# Designing a minibinder against an Actinomycetes polyketide cyclase

The target is a polyketide cyclase from Actinomycetes.

Target sequence: MINYESSTYIARPAEEVFAYVADVRNDQHWHKDVKSATVTKGDGQLAVGTVFDVKGMVSGTEEIIAYEAPHKVVLRGGEMGKIVPTDIRTIEPVDGGVRFTRHIDIDADGFMGWMTNRMLGWATKRNAQFVENLKQVLERG

Starting binder sequence: ERAVEELVKVFKEKGGFTDKEAEEIARALNKAIKRNPGIEEKVAALKPLAEKDEEGLYEALVKLVVLEAQ

Structure prediction before any mutation:
Amino acid sequence: MINYESSTYIARPAEEVFAYVADVRNDQHWHKDVKSATVTKGDGQLAVGTVFDVKGMVSGTEEIIAYEAPHKVVLRGGEMGKIVPTDIRTIEPVDGGVRFTRHIDIDADGFMGWMTNRMLGWATKRNAQFVENLKQVLERG
Amino acid sequence: ERAVEELVKVFKEKGGFTDKEAEEIARALNKAIKRNPGIEEKVAALKPLAEKDEEGLYEALVKLVVLEAQ
């Protein structure tokens, strides 16, 4: 198991932050590797079992597998052979706002395991940039 | 094979990969190409991406992992 995470403070109510990050259709506005996302399973009300078709650097699906408003949403990426990424987005109330954390788990073995581990520093830096972008998008608007 | 050799050179020069790591990447890619010859062209396309800048290098590595996983 390979994992990395980044956190930032966002001066917005937990419910506002949660509604934004639980809707993967918003990812294109803060995650520069995402070009677009559409709901392909579900009726637009987000819940466990909602599936998004995501286009970007790596295209595929993401499914909500945990939905605990306004504190936690977990997204499981579509399998690509032996790689299964899980995106855990958590919101902790703090004075004046929230601490938002995006934690990524990647289940990979062998060559995939050592290669993704080798890339860990880059992945962490990129995640920190995305989380900072989210902060700026939410605080400006 | 040539596409693989050229790509791992870039990874060593720009990505700080050791000779041993480059050999493991080359073996994995050559094995994947033997399994599915159609991916060799996709491997060749990763070289100009990897040469571009650090973002291109990262994207090339992500795509390499995806190709090998197939």

All structures and binding outcomes here are computational predictions, and none has been measured.

## Round 1: V66S and A69L

The paired replacements V66S and A69L, in binder helix 4, are predicted to weaken binding, so the starting design remains the reference for comparison. Binder V66 rests against target V58, whereas the small, polar serine finds no lasting partner. Leucine at 69 keeps alanine's contact with target I83 and adds M80, G81 and K82. That wider reach may not repay the lost valine contact, but the two effects cannot be separated.

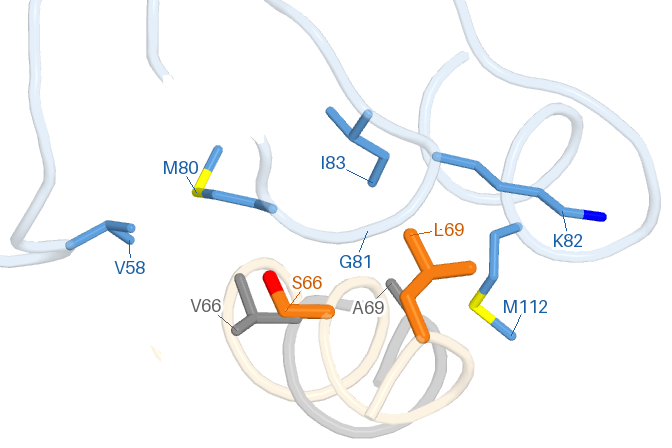
V66S and A69L near target V58, M80, G81, K82 and I83, with old side chains in gray, new ones in orange and target residues in blue. Each close-up shows one of several predicted models, with close polar atoms joined by dashes; only those that persist from model to model count as bonds in the text.

## Round 2: Y58D

Y58D, in helix 4, is predicted to destabilize the complex severely. The binder's tyrosine lies against target M57, M119, W122, A123 and R126, while the aspartate variant cannot be placed reliably on the target. A short, charged side chain is probably a poor substitute for a broad ring on this largely nonpolar surface.

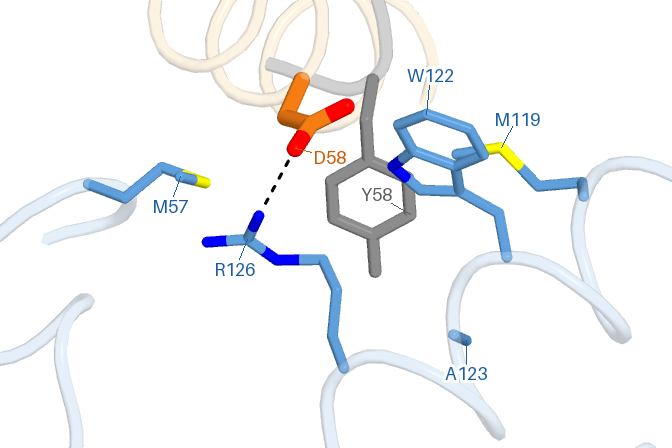
Y58D with target M57, M119, W122, A123 and R126.

## Round 3: E55P

The helix 4 replacement E55P is predicted to be strongly deleterious. Binder E55 forms salt bridges with target K32 and R126, and with proline there is no trustworthy bound arrangement to inspect. Proline removes both the charge and a backbone hydrogen-bond donor, so lost attraction and a disturbed helix are both plausible causes.

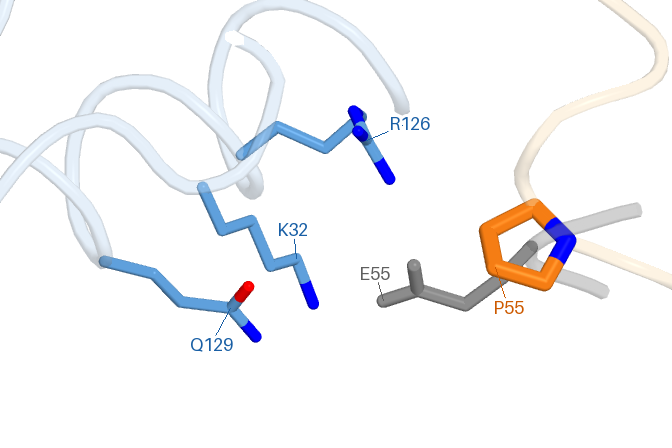
E55P laid onto the earlier design's pose, beside target K32, R126 and Q129.

## Round 4: V65R

V65R, further along helix 4, is predicted to strengthen binding and becomes the reference. Valine reaches only target M112. Arginine extends across target I83, M112, M115 and M119 and forms a hydrogen bond with T116. It probably suits this site because it has two useful parts: a long hydrocarbon stem to lie among nonpolar groups, and a polar tip to meet the threonine.

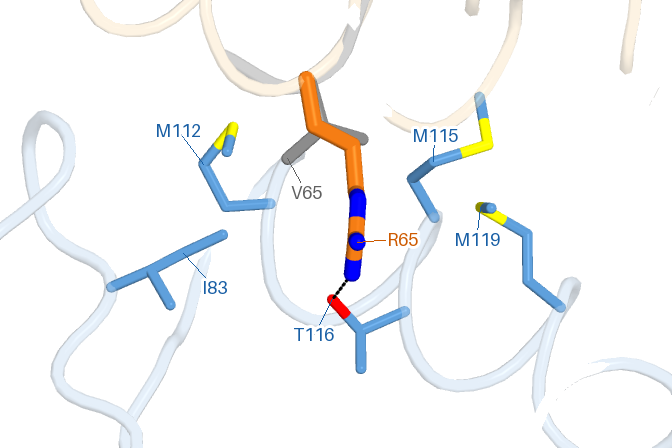
V65R among target I83, M112, M115, T116 and M119.

## Round 5: L57G

With L57G in helix 4, the design is far inferior by the score, and the reference stands. Binder L57 only grazes target W122, and glycine has no persistent contact. So small a direct loss hardly explains the outcome. Glycine may loosen the helix or leave its neighbors unsupported, which would fit binder F17 losing target W122 and binder Y58 losing target M119.

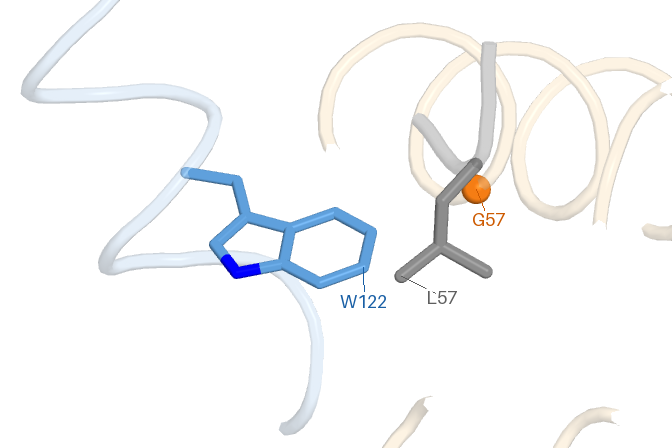
L57G next to target W122.

## Round 6: E21M and V62W

Combining E21M in helix 2 with V62W in helix 4 is predicted to impair binding greatly. Methionine at 21 still touches target W114 but gives up glutamate's salt bridge to R118. Tryptophan at 62 keeps valine's contact with target M57 and adds I106, M119 and W122, while binder F17 and L61 both lose target W122. The missing charge or crowding by the large ring could be responsible, and neither replacement is kept.

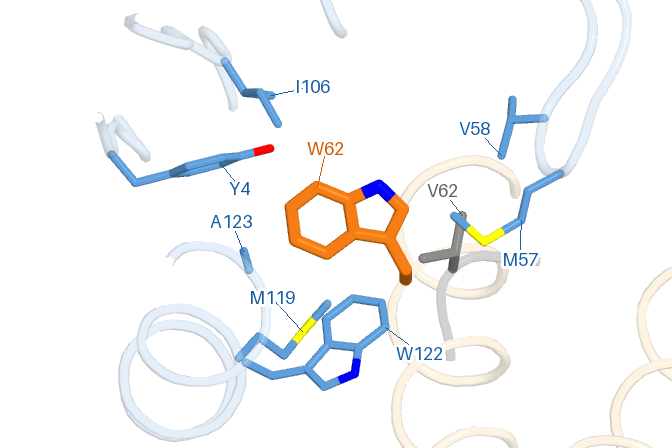
V62W with target residues including M57, I106, M119 and W122.

## Round 7: F17W

F17W, in the binder loop between helices 1 and 2, is predicted to weaken binding sharply. In the reference, phenylalanine sits against target R118 and W122, whereas tryptophan meets M115 instead. Binder L64 also loses touch with target F111. The larger ring seems unable to take up phenylalanine's place.

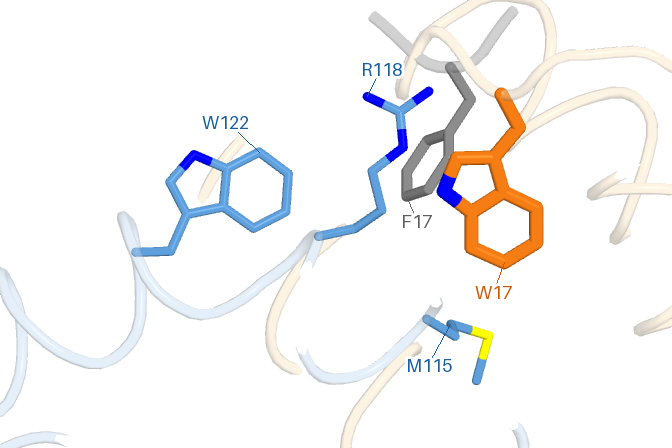
F17W beside target M115, R118 and W122.

## Round 8: L61F and V66M

Together, L61F and V66M in helix 4 are predicted to be highly deleterious. Phenylalanine at 61 retains leucine's contacts with target M115 and M119 but loses W122. Methionine at 66 keeps target V58 and adds M80. Elsewhere, binder F17, Y58 and R65 lose target W122, M57 and I83, respectively. Added bulk may upset the surrounding fit, though neither replacement can be blamed alone.

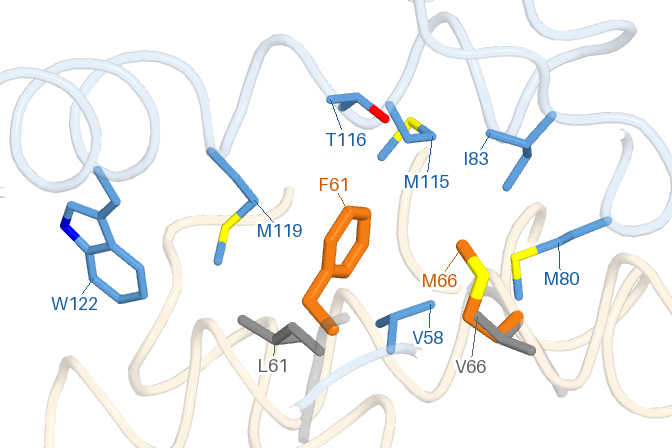
L61F and V66M with target V58, M80, M115, M119 and W122.

## Round 9: F17Y

The loop replacement F17Y is predicted to destabilize the complex substantially. Tyrosine stays against target R118 but exchanges W122 for W114, and binder Y58 loses target M57. Only a hydroxyl has been added, yet the ring leaves target W122 just as tryptophan does. This suggests a site with little tolerance for extra size or polarity.

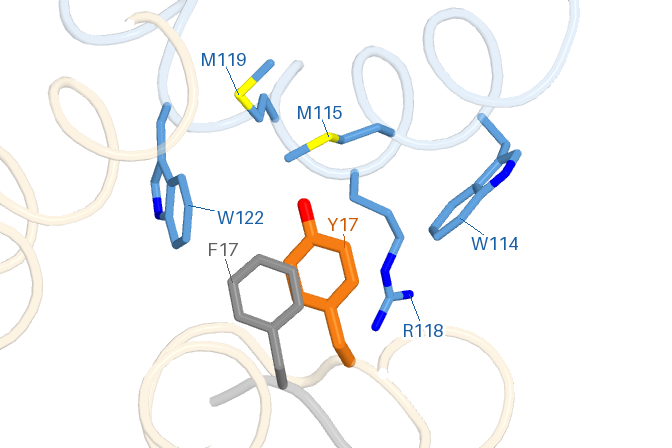
F17Y near target W114, M115, R118, M119 and W122.

## Round 10: E21Q

E21Q, in helix 2, is predicted to impair binding. Glutamine preserves the contact with target W114 but neither lies against R118 nor forms glutamate's salt bridge with it. Because the two side chains are similar in size, the comparison points to the negative charge as the useful feature. The E21M variant in round 6 loses the same bridge.

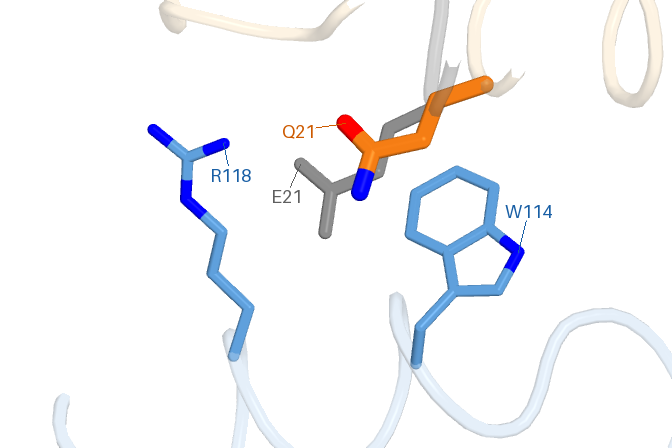
E21Q beside target W114 and R118.

## Round 11: I25P

Placing I25P in helix 2 is predicted to weaken binding drastically. Binder I25 nestles against target F111, W114 and M115, and proline holds none of these contacts. The binder shifts on the target, and its G16 loses a backbone hydrogen bond to target R118. Proline likely both removes a hydrophobic anchor and distorts the helix.

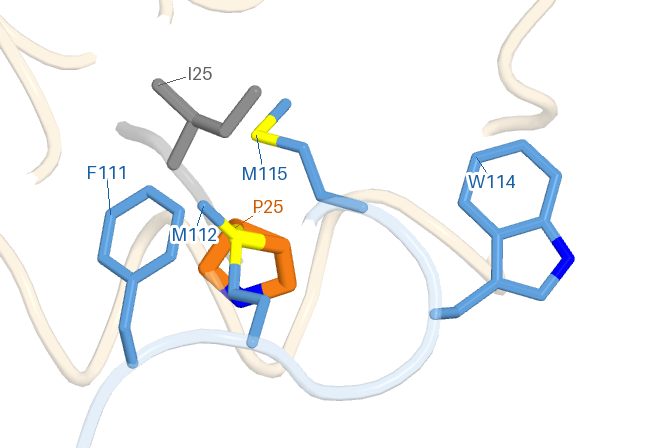
I25P with target F111, M112, W114 and M115.

## Round 12: Y58W

The Y58W variant, altered in helix 4, is inferior by the score, so the reference still carries V65R alone. Tryptophan keeps tyrosine's contacts with target M119, W122 and R126, gaining A123 but losing M57. The penalty is milder than for aspartate, suggesting that an aromatic ring preserves much of the fit even when its shape is less suitable.

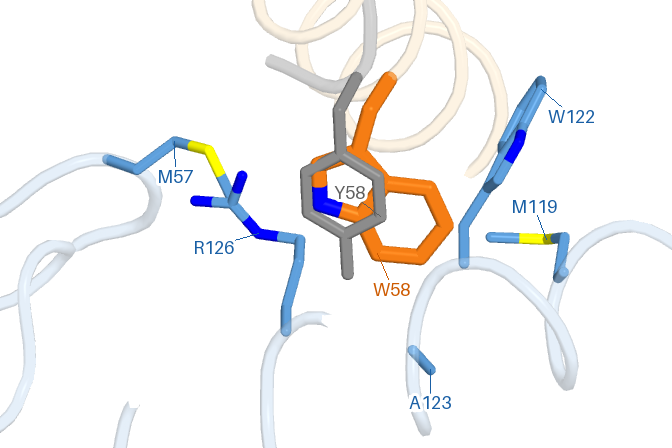
Y58W among target M57, M119, W122, A123 and R126.

## Round 13: E24R

E24R, in helix 2, is predicted to improve binding greatly, and it joins V65R in the reference. Glutamate makes only glancing contact with target F111 and W114, while arginine settles against both. Its long chain and flat, positively charged end are well suited to aromatic faces. A cation–π attraction may contribute, although contact alone does not establish one.

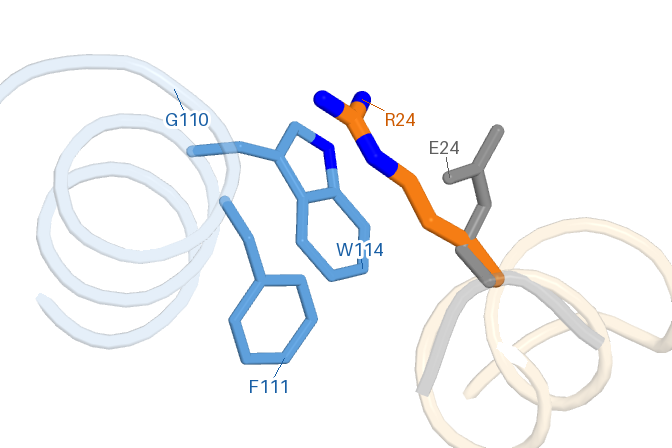
E24R beside target G110, F111 and W114.

## Round 14: E55D and E68V

E55D and E68V, toward opposite ends of helix 4, are together predicted to stabilize the complex, and both enter the reference. Aspartate at 55 keeps the salt bridges to target K32 and R126 without glutamate's close approach to the negatively charged target D33. Valine at 68 keeps target F111 and adds M112. Binder E54 also gains a salt bridge to target K125, while binder V66 loses target V58. Reduced repulsion and better nonpolar contact could each help, but their shares are unknown.

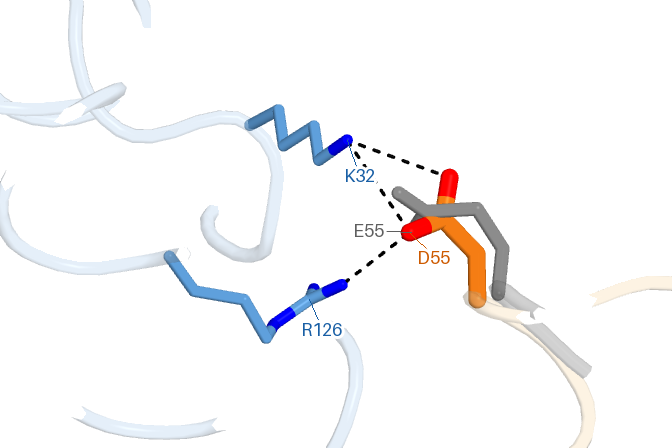
E55D with target K32 and R126.

## Round 15: Y58F

Y58F, in helix 4, is predicted to be neutral, and the reference keeps its tyrosine. Both rings touch target M57, M119, W122, A123 and R126. Read alongside the aspartate and tryptophan variants, this suggests that the six-membered ring does the work and the hydroxyl adds little.

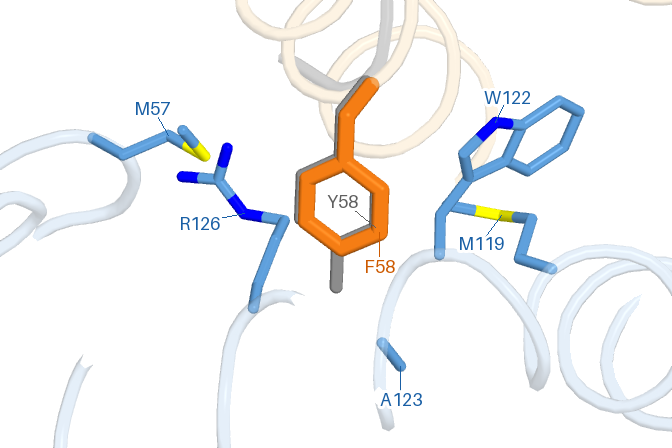
Y58F against target M57, M119, W122, A123 and R126.

## Round 16: F17Q and R24V

Pairing F17Q in the loop with R24V in helix 2 is predicted to impair binding severely, so neither is kept. Glutamine at 17 stays against target R118 and forms a hydrogen bond with it, but lacks phenylalanine's contact with W122. Valine at 24 touches target F111 and W114 as arginine does, though without its charge or length, and binder I25 loses target F111. Earlier rounds show both positions to be sensitive, so either could account for the drop.

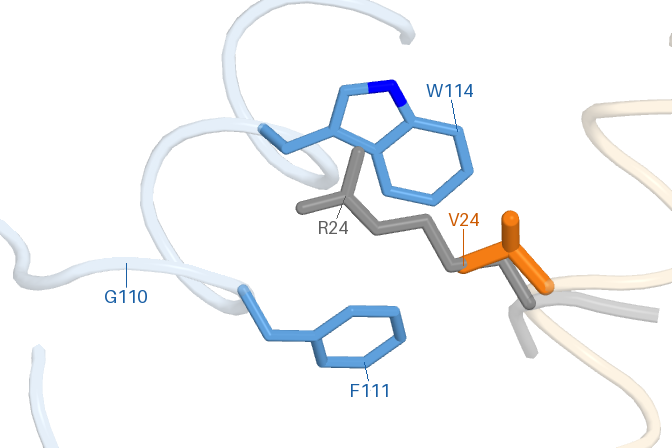
R24V near target G110, F111 and W114.

## The final design

The best design overall is the reference from round 14, carrying E24R, E55D, V65R and E68V. It is far superior to the start by the score, and its interface is predicted with confidence.

Final binder sequence: ERAVEELVKVFKEKGGFTDKEAERIARALNKAIKRNPGIEEKVAALKPLAEKDEDGLYEALVKLRVLVAQ

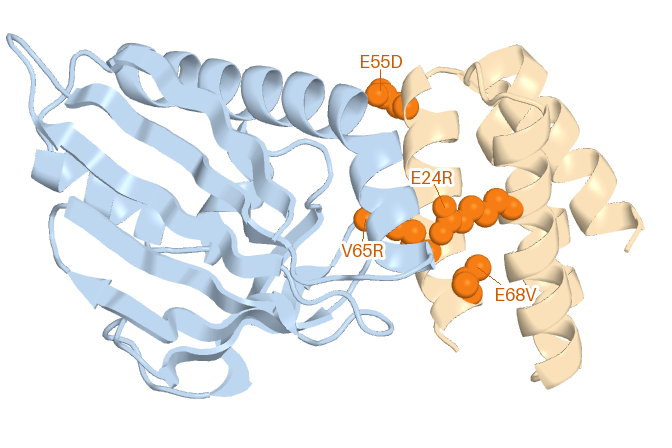
The whole final complex, with the target in pale blue, the binder in pale orange and the side chains that differ from the start as orange spheres.

## What this target wants from a binder

The predictions favor a binder that covers the target's methionine-rich, aromatic helical surface with closely fitting nonpolar groups. On the binder, that means phenylalanine at 17 and tyrosine or phenylalanine at 58, both against target W122, with isoleucine at 25 against target F111, W114 and M115. Binder L61, V62 and V68 extend this cover, though none is tested alone.

Charged side chains are favored where they have suitable partners. Arginine at binder position 24 lies against target F111 and W114, and arginine at 65 crosses the target's methionines and bonds with its T116. Glutamate at binder position 21 pairs with target R118, while an acidic residue at 55 bridges target K32 and R126, ideally staying clear of D33.

The predictions disfavor proline at binder positions 25 and 55, glycine at 57, aspartate or tryptophan at 58, a larger or more polar ring at 17, and loss of the charge at 21. Extra bulk at 61, 62, 66 and 69 appears only in unfavorable pairs, so it calls for caution: touching more of the target does not by itself improve predicted binding.